# Nanobody substitutions at a surface of adenylate kinase

The surface covered by the starting nanobody centres on a helix of adenylate kinase from a Pseudomonadota bacterium, together with the preceding loop and a neighbouring strand. Exposed aliphatic side chains lie there beside charged ones. All structures and changes in binding described here are computed, not measured.

Target sequence: MNKNIHIILLGPPGCGKGTQAQKLIREFGFVQLSTGDMLRAAISKGTEIGMQAKSIIDKGELVSDEIVIGIVRDRIFSTECECGYMLDGFPRTLVQAEKLDQILSDRNQKIDVVLRLCFS

Starting nanobody: QVQLQESGGGLVEAGGSLRLSCLGSGLTSSLTEMGWFRQAPGKEREFVASIDNNGDETNYADSVKGRFTISRDNAKNTVYLQMSSLKPEDTAVYYCAGLTMTGVMVWGQGTQVTVSS

A model of the two together, with the target as the first chain:
């Protein structure tokens, strides 16, 4: 039975692409989750939230925190993330951070580890 | 580490004004954004207002736009919420919050605001 470990990767955008972060992902099998990649995947799959986001992007507008949060929520509770995940570049605002806490708390989950990674 | 301490809550008549303060201590230079959330009994906590570390960008919930003003005094490590035209539905515990450069959220203890009709 797999233990579900939830990790936030803390640092500047793209910090999860460095050698140290990639080693952790490889050794522990965590799924790296960037907001850009999750958004593109939701659009490609044609999910309700993904198509909503696509409409906004096609108009040249910024995707709202609510839509980003919805995409993150769908992804972190998917079967691909059963062994754990690393959030990269999220949360970036007070609203995003508070909503992540609510979403996890609603499922009786919490962030198990907060990693501070520095890349040169 | 960062600690946040709210003050200024209390009882006020509808239509009145109140100013909340949030004093930061510790590594407050690590915060990229500070703001206020509120929670009324039996309701989910909701965003009220935020301000970036330079004071250049502010955001407000639609329910408080035009009535509340967030500001900061970096010399005092203090963020303020000026509340005007208060309504009974503004009654809540108000929480100061901060977001660090690494995405970690810090919360204050909360201060009660009660608006009587």
């Amino acid at each position: 039975m797999n233990k579900n470990i939830h990790i936030i990767l803390l640092g500047p955008p793209g910090c999860g692409k460095g050698t140290q972060a990639q080693k952790l992902i490889r050794e522990f099998g965590f799924v790296q989750l960037s907001t850009g990649d999750m958004l593109r995947a939701a659009i490609s799959k044609g999910t309700e939230i993904g198509m909503q986001a696509k409409s906004i992007i096609d108009k040249g507008e910024l995707v709202s925190d609510e839509i980003v949060i919805g995409i993150v929520r769908d992804r972190i509770f998917s079967t691909e993330c059963e062994c754990g995940y690393m959030l990269d570049g999220f949360p970036r605002t007070l609203v995003q951070a508070e909503k992540l806490d609510q979403i996890l708390s609603d499922r009786n989950q919490k962030i198990d580890v907060v990693l501070r990674l520095c890349f040169s | 580490q960062v600690q946040l301490q709210e003050s200024g809550g209390g009882l006020v008549e509808a239509g009145g004004s109140l100013r909340l303060s949030c004093l930061g201590s510790g590594l407050t230079s690590s915060l990229t954004e500070m703001g206020w959330f509120r929670q009324a009994p039996g309701k989910e906590r909701e965003f009220v207002a935020s301000i970036d570390n330079n004071g250049d960008e502010t955001n407000y919930a639609d329910s408080v736009k035009g009535r509340f003003t967030i500001s900061r005094d970096n010399a005092k490590n203090t963020v303020y919420l000026q509340m005007s035209s208060l309504k009974p539905e503004d009654t809540a515990v108000y929480y100061c919050a901060g977001l660090t450069m690494t995405g970690v959220m810090v919360w204050g203890q909360g201060t009660q605001v009660t608006v009587s009709s």

Numbering is sequential along each chain, not by an antibody scheme. In the starting complex, binder Glu33 in CDR1 packs against target Leu94 and hydrogen-bonds to its backbone. Framework residues Phe37, Phe47 and Trp107 cover target Leu94, Val95 and Glu98, while Arg45 forms a salt bridge with that glutamate. CDR3 spans target Leu10, Arg92 to Leu94, Ala97 and Glu98.

Each step makes substitutions in the template, the best binder so far, and is compared with it.

## 1. Gly35Leu/Leu99Ile/Gly103Arg

Should Gly35Leu/Leu99Ile/Gly103Arg be made, recognition of the target is predicted to deteriorate sharply. In the template, Gly35 in CDR1 grazes target Leu94, while in CDR3 Leu99 lies against target Arg92 to Leu94 and Gly103 skims target Pro91. The variant has no reliable docking arrangement. Crowding near target Leu94 is plausible, but no substitution can be singled out.

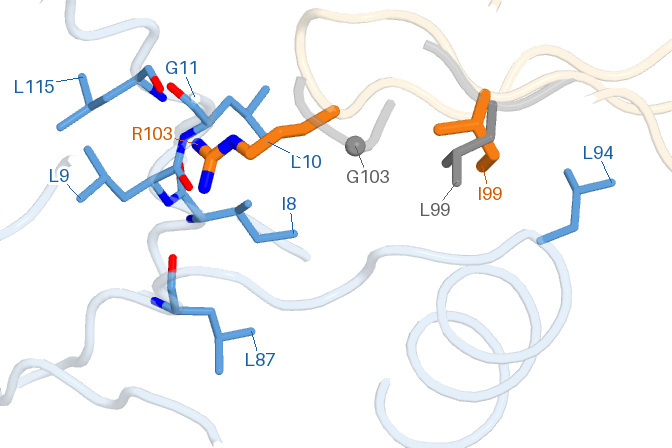
Leu99Ile and Gly103Arg overlaid on the template's pose near target Leu10, Gly11 and Leu94, with old side chains gray, new ones orange and target residues blue. In every panel, a dashed line is a polar contact in that particular model; the text goes by what most predictions agree on, which may be fewer bonds.

## 2. Thr102Trp/Gly103Met/Val104Arg

When Thr102Trp/Gly103Met/Val104Arg is applied, modelled contact with the target should strengthen. Binder position 102 trades target Leu10 for Val114 and Arg116. Met103 covers target Leu9 to Gly11 and Pro91, and Arg104 packs against target Ile111 and Val114, where valine made only glancing contact. Binder Met101 also gains target Arg116, although Leu99 releases target Arg92. The larger CDR3 side chains probably bury more nonpolar surface together, and this variant becomes the template.

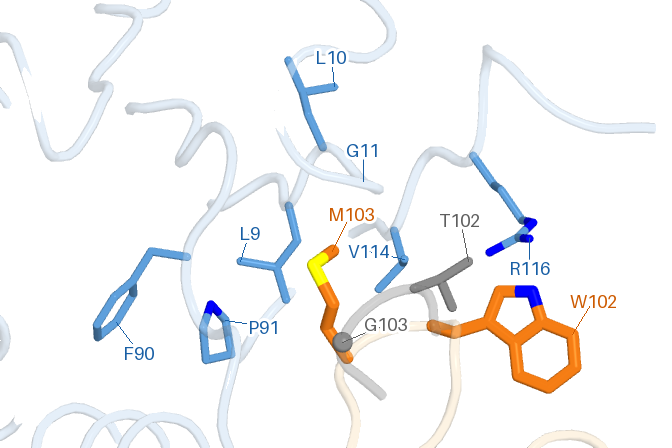
Gly103Met and Thr102Trp with target Leu10, Pro91, Val114 and Arg116.

## 3. Leu31Ile/Gly55Ser/Met105Leu

If Leu31Ile/Gly55Ser/Met105Leu is tested, the prediction puts it ahead of the template. Binder positions 31 in CDR1 and 55 in CDR2 make no persistent target contact before or after. In CDR3, Leu105 meets target Leu94, Ala97 and Glu98 as methionine did. The contacts do not explain the gain; all three substitutions are carried forward.

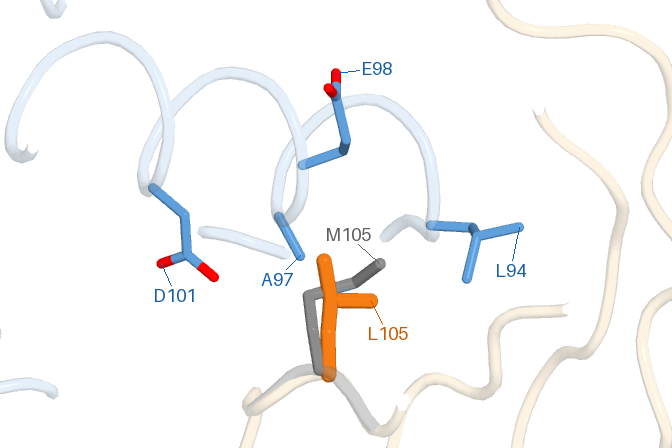
Met105Leu beside target Leu94, Ala97 and Glu98.

## 4. Glu33Pro/Gly35Trp/Arg104Gly

For Glu33Pro/Gly35Trp/Arg104Gly, the computed result is a large regression, with no dependable complex. Proline cannot reproduce the side-chain hydrogen bonding of binder Glu33, and tryptophan adds great bulk near target Leu94. Glycine removes the side chain of Arg104, which in the current template both packs and forms a salt bridge with target Asp101. Any of these could contribute.

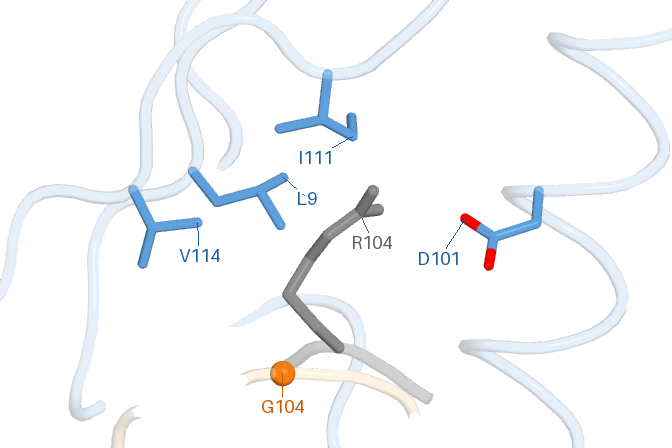
Arg104Gly overlaid on the template's pose near target Asp101, Ile111 and Val114.

## 5. Met101Arg/Met103Pro/Leu105Ala

According to the structural model, Met101Arg/Met103Pro/Leu105Ala decreases binding. Binder Met101 packs against target Arg116 and makes a backbone hydrogen bond to it, whereas arginine only brushes target Gly11 and Pro12. Pro103 retains just target Pro91, Ala105 scarcely reaches the helix, and Arg104 loses its salt bridge. Thinner CDR3 packing probably outweighs a new contact between binder Ala97 and target Leu94.

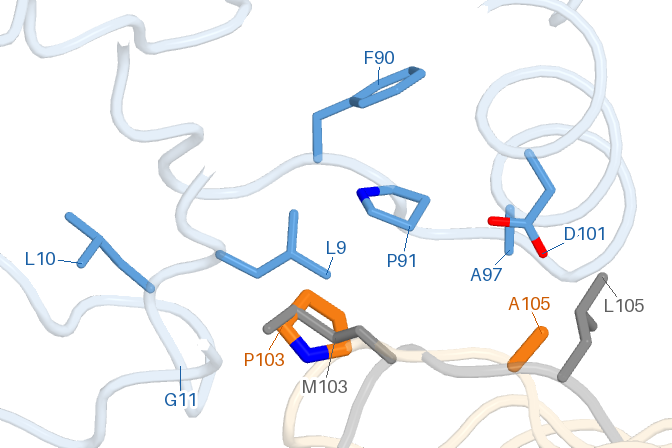
Met103Pro and Leu105Ala with target Leu10, Pro91, Ala97 and Asp101.

## 6. Glu33Leu/Leu99Tyr/Leu105Phe

Should Glu33Leu/Leu99Tyr/Leu105Phe be made, predicted recognition deteriorates severely. All three original side chains touch target Leu94, and the variant cannot be placed with confidence. Leucine cannot hydrogen-bond as binder Glu33 does, and two aromatic rings may be too bulky for the space around the helix.

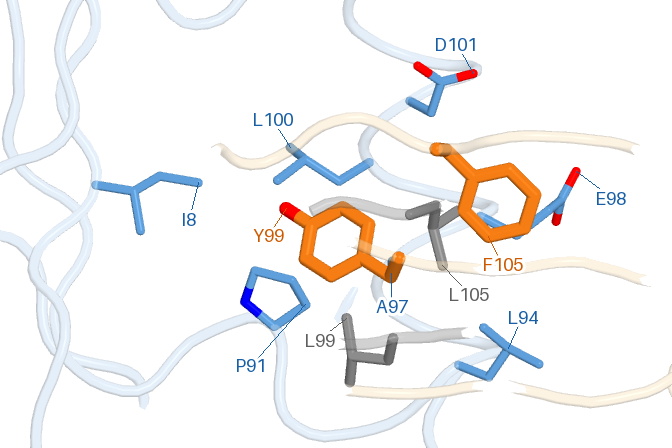
Leu105Phe and Leu99Tyr near target Pro91, Leu94, Ala97 and Glu98.

## 7. Glu33Gly/Leu99Ile/Leu105Phe

When Glu33Gly/Leu99Ile/Leu105Phe is applied, contact is expected to weaken greatly, again leaving no credible complex. The same binder positions around target Leu94 are altered, now with no side chain at 33 and a β-branched one at 99. Avoiding tyrosine is not enough, and the shared Phe105 remains only one suspect.

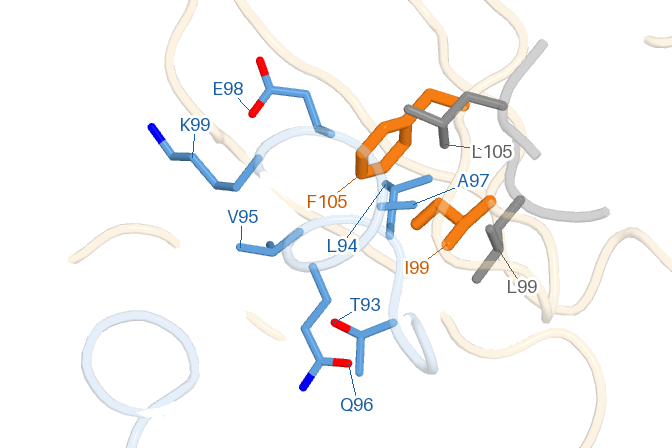
Leu105Phe and Leu99Ile overlaid on the template's pose near target Thr93, Leu94 and Glu98.

## 8. Ala97Met

If Ala97Met is tested, it should rank behind the template in predicted binding. Alanine at the base of CDR3 grazes target Leu94; methionine packs against target Glu98 instead. Several contacts form elsewhere, including a salt bridge from binder Arg45 to target Asp101, but Arg104 loses its own bridge to that residue and Met101 leaves target Arg116. The longer side chain seems to shift the loop unfavorably.

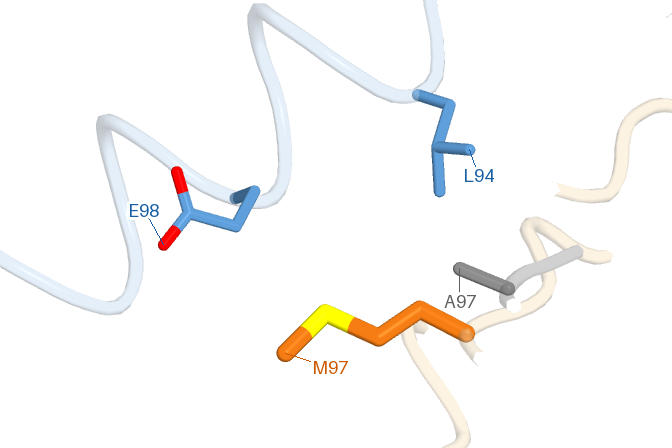
Ala97Met with target Leu94 and Glu98.

## 9. Glu33Ile/Met103Tyr/Arg104Lys

For Glu33Ile/Met103Tyr/Arg104Lys, the model gives a regression from the template. Binder Ile33 still packs against target Leu94 but lacks the hydrogen bond, and Tyr103 reaches target Ile8, Leu10 and Pro91. Lys104 holds no lasting contact despite its charge, suggesting that arginine's reach and guanidinium group matter. Binder Leu99 and Leu105 also leave target Leu94 as Ser50 meets it.

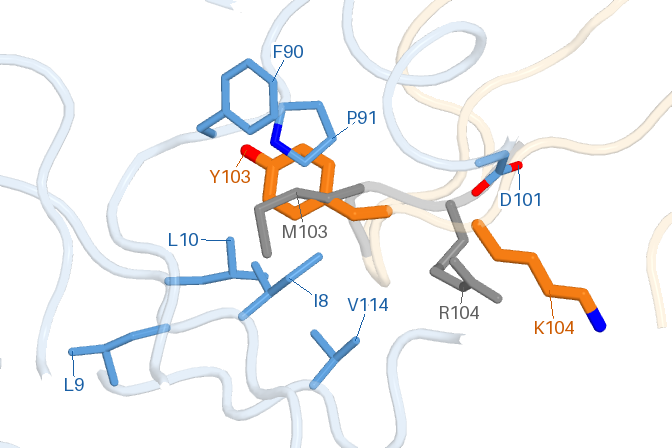
Met103Tyr and Arg104Lys near target Ile8, Leu10, Pro91 and Asp101.

## 10. Ser50Thr

According to the model, Ser50Thr reduces binding. Serine in CDR2 lightly touches target Leu94, and threonine adds only a faint contact with target Val95. Binder Ala97 gains target Leu94, but Met101 loses target Arg116 and Met103 loses target Leu10. The extra methyl group may alter how the whole binder sits.

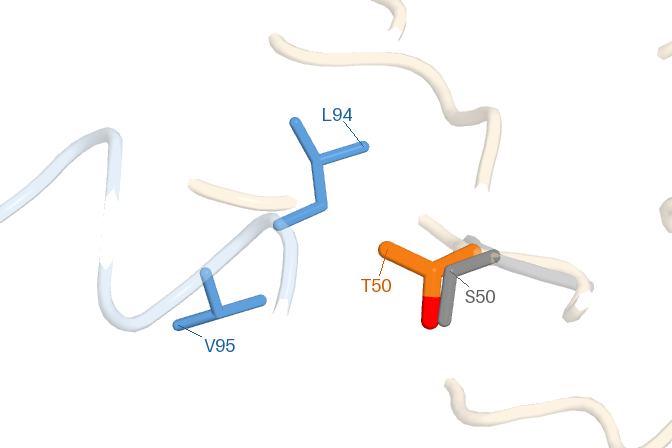
Ser50Thr beside target Leu94 and Val95.

## 11. Gly35Leu/Arg104Phe/Leu105Asn

Should Gly35Leu/Arg104Phe/Leu105Asn be made, computed recognition falls steeply and no stable placement emerges. Binder Phe104 cannot form a salt bridge with target Asp101, and Asn105 puts a polar amide where leucine covered target Leu94 and Ala97. As in steps 1 and 4, binder Gly35 is enlarged, which implicates it without isolating it.

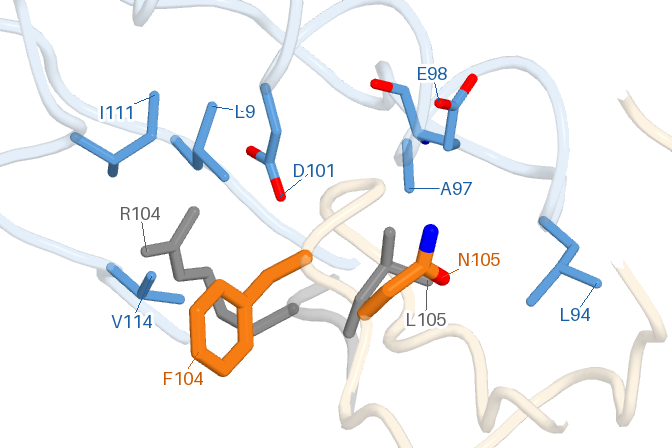
Arg104Phe and Leu105Asn overlaid on the template's pose near target Leu94, Ala97, Asp101 and Val114.

## 12. Glu33Arg

When Glu33Arg is applied, predicted contact weakens. Arginine hydrogen-bonds to the backbone of target Arg92, giving up glutamate's bond and packing at target Leu94. Binder Leu99 and Leu105 also lose that leucine, although Ser50 gains it. Glutamate's carboxylate, an acceptor suited to a backbone amide, probably helps position the binder around the helix.

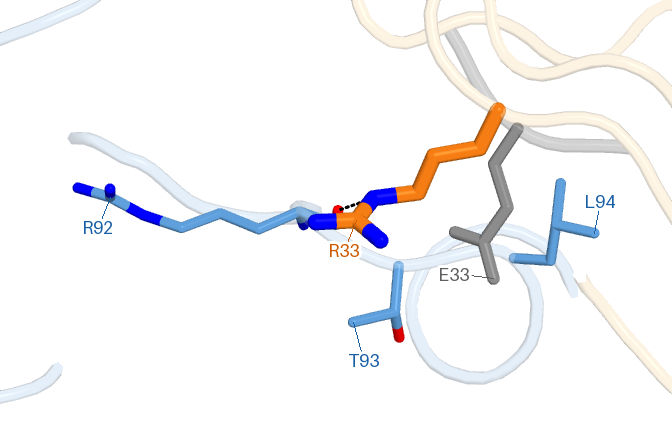
Glu33Arg with target Arg92, Thr93 and Leu94.

## 13. Arg104Leu

If Arg104Leu is tested, it is expected to fall behind the template. Leucine keeps target Val114 but loses target Ile111 and the salt bridge to target Asp101. Binder Met101 and Leu105 also shed contacts. This isolated substitution suggests that nonpolar packing alone cannot replace arginine's combination of length and charge.

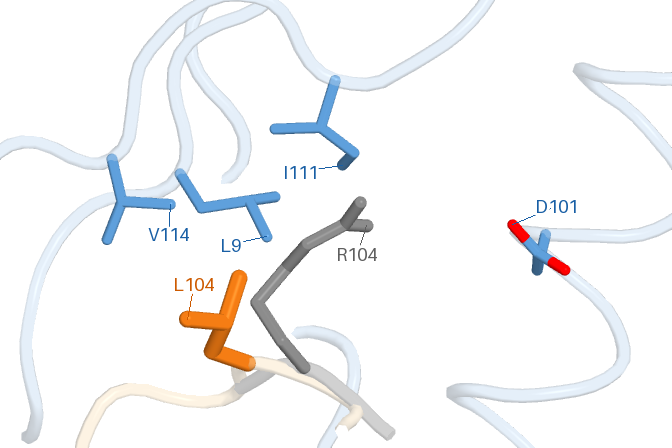
Arg104Leu near target Asp101, Ile111 and Val114.

## 14. Gly98Ala/Leu99Ala/Leu105Tyr

For Gly98Ala/Leu99Ala/Leu105Tyr, the prediction is a major regression, without a trustworthy binding mode. In CDR3, Ala98 adds a methyl group where glycine skims target Leu94, Ala99 removes most of the side chain covering target Thr93 and Leu94, and Tyr105 brings a ring to the helix. Both hollowing and crowding are possible causes.

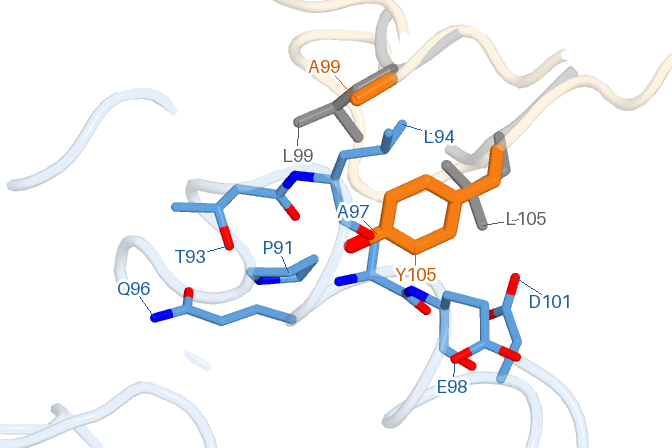
Leu105Tyr and Leu99Ala overlaid on the template's pose near target Thr93, Leu94, Ala97 and Glu98.

## 15. Met101Ile

According to the model, Met101Ile leaves binding essentially unaffected. Isoleucine preserves the backbone hydrogen bond to target Arg116 but not methionine's packing against it, so that packing appears to contribute little. The template keeps methionine.

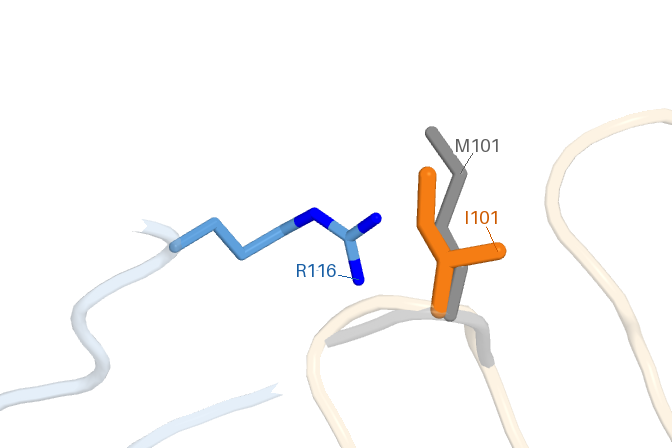
Met101Ile beside target Arg116.

## 16. Met101Asp

Should Met101Asp be made, recognition is predicted to improve. The new aspartate only brushes target Leu10 and Arg116, without the earlier hydrogen bond, while binder Met103 gains target Arg92. A negative charge near target Arg116 may help, but no salt bridge is modelled and the contacts do not fully explain the gain. This variant becomes the template.

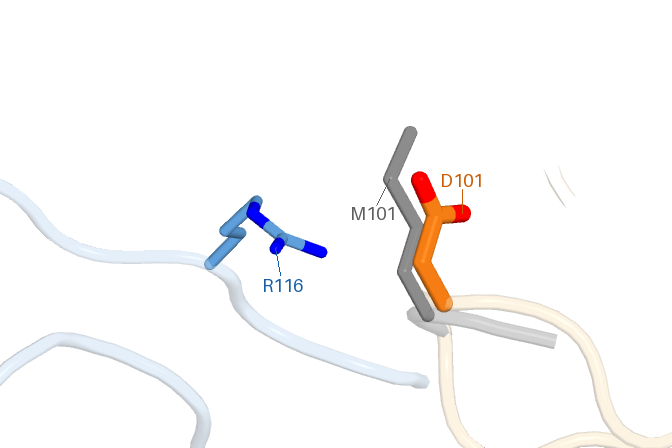
Met101Asp beside target Arg116.

## 17. Leu99Arg/Asp101Gly/Leu105Met

When Leu99Arg/Asp101Gly/Leu105Met is applied, modelled contact weakens drastically and the binder finds no convincing position. Arg99 puts a charge where leucine covered target Thr93 and Leu94, and Gly101 removes the newly added carboxylate. Methionine at 105, facing target Ala97 and Glu98, was accommodated in earlier templates, making the other substitutions likelier causes.

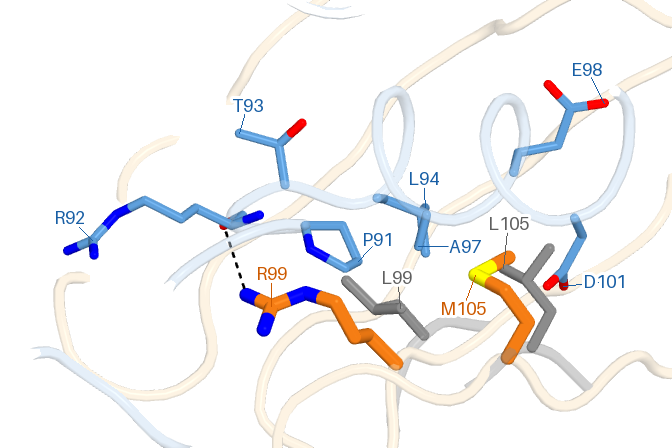
Leu99Arg and Leu105Met near target Thr93, Leu94, Ala97 and Glu98.

## What the target asks of a binder

The best design comes from step 16 and carries Leu31Ile/Gly55Ser/Met101Asp/Thr102Trp/Gly103Met/Val104Arg/Met105Leu. Its modelled interface is confident, and its predicted binding is far better than that of the starting nanobody.

Final nanobody: QVQLQESGGGLVEAGGSLRLSCLGSGLTSSITEMGWFRQAPGKEREFVASIDNNSDETNYADSVKGRFTISRDNAKNTVYLQMSSLKPEDTAVYYCAGLTDWMRLVWGQGTQVTVSS

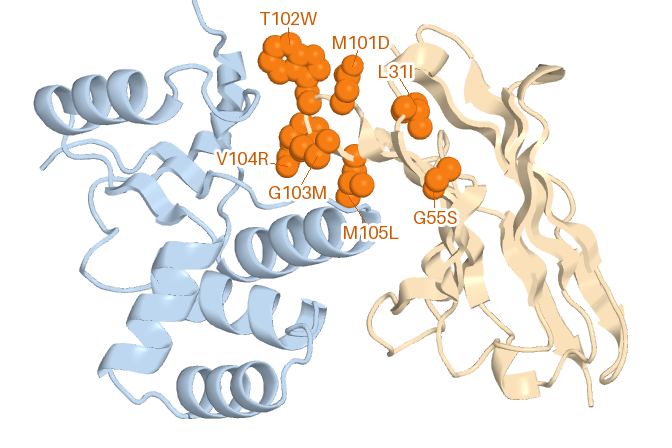
The whole final complex, with the target pale blue, the binder pale orange and side chains that differ from the start as orange spheres.

The predictions favor a close fit around target Leu94, with binder Glu33 bonding to its backbone and Leu99 packing alongside. Binder Phe37, Phe47, Arg45 and Trp107 stay against the helix throughout, although their replacement is untested, and Leu105 covers target Ala97 and Glu98.

Toward the target's strands, the predictions favor substantial CDR3 side chains: Trp102 against target Val114 and Arg116, and Met103 against target Leu10, Pro91 and Arg92. Binder position 104 suits arginine, which both packs against target Ile111 and Val114 and pairs with target Asp101. At binder position 101, aspartate fares better than methionine or isoleucine.

The predictions disfavor added bulk at binder Ser50 or Ala97, charge reversal at Glu33, and leucine in place of Arg104. Every variant that alters binder Gly35 or Leu99 loses a reliable complex, as does every one with an aromatic ring at 105. These substitutions always come with others, so their individual costs are uncertain, but the cautious course is to keep glycine at 35, leucine at 99 and an aliphatic side chain at 105.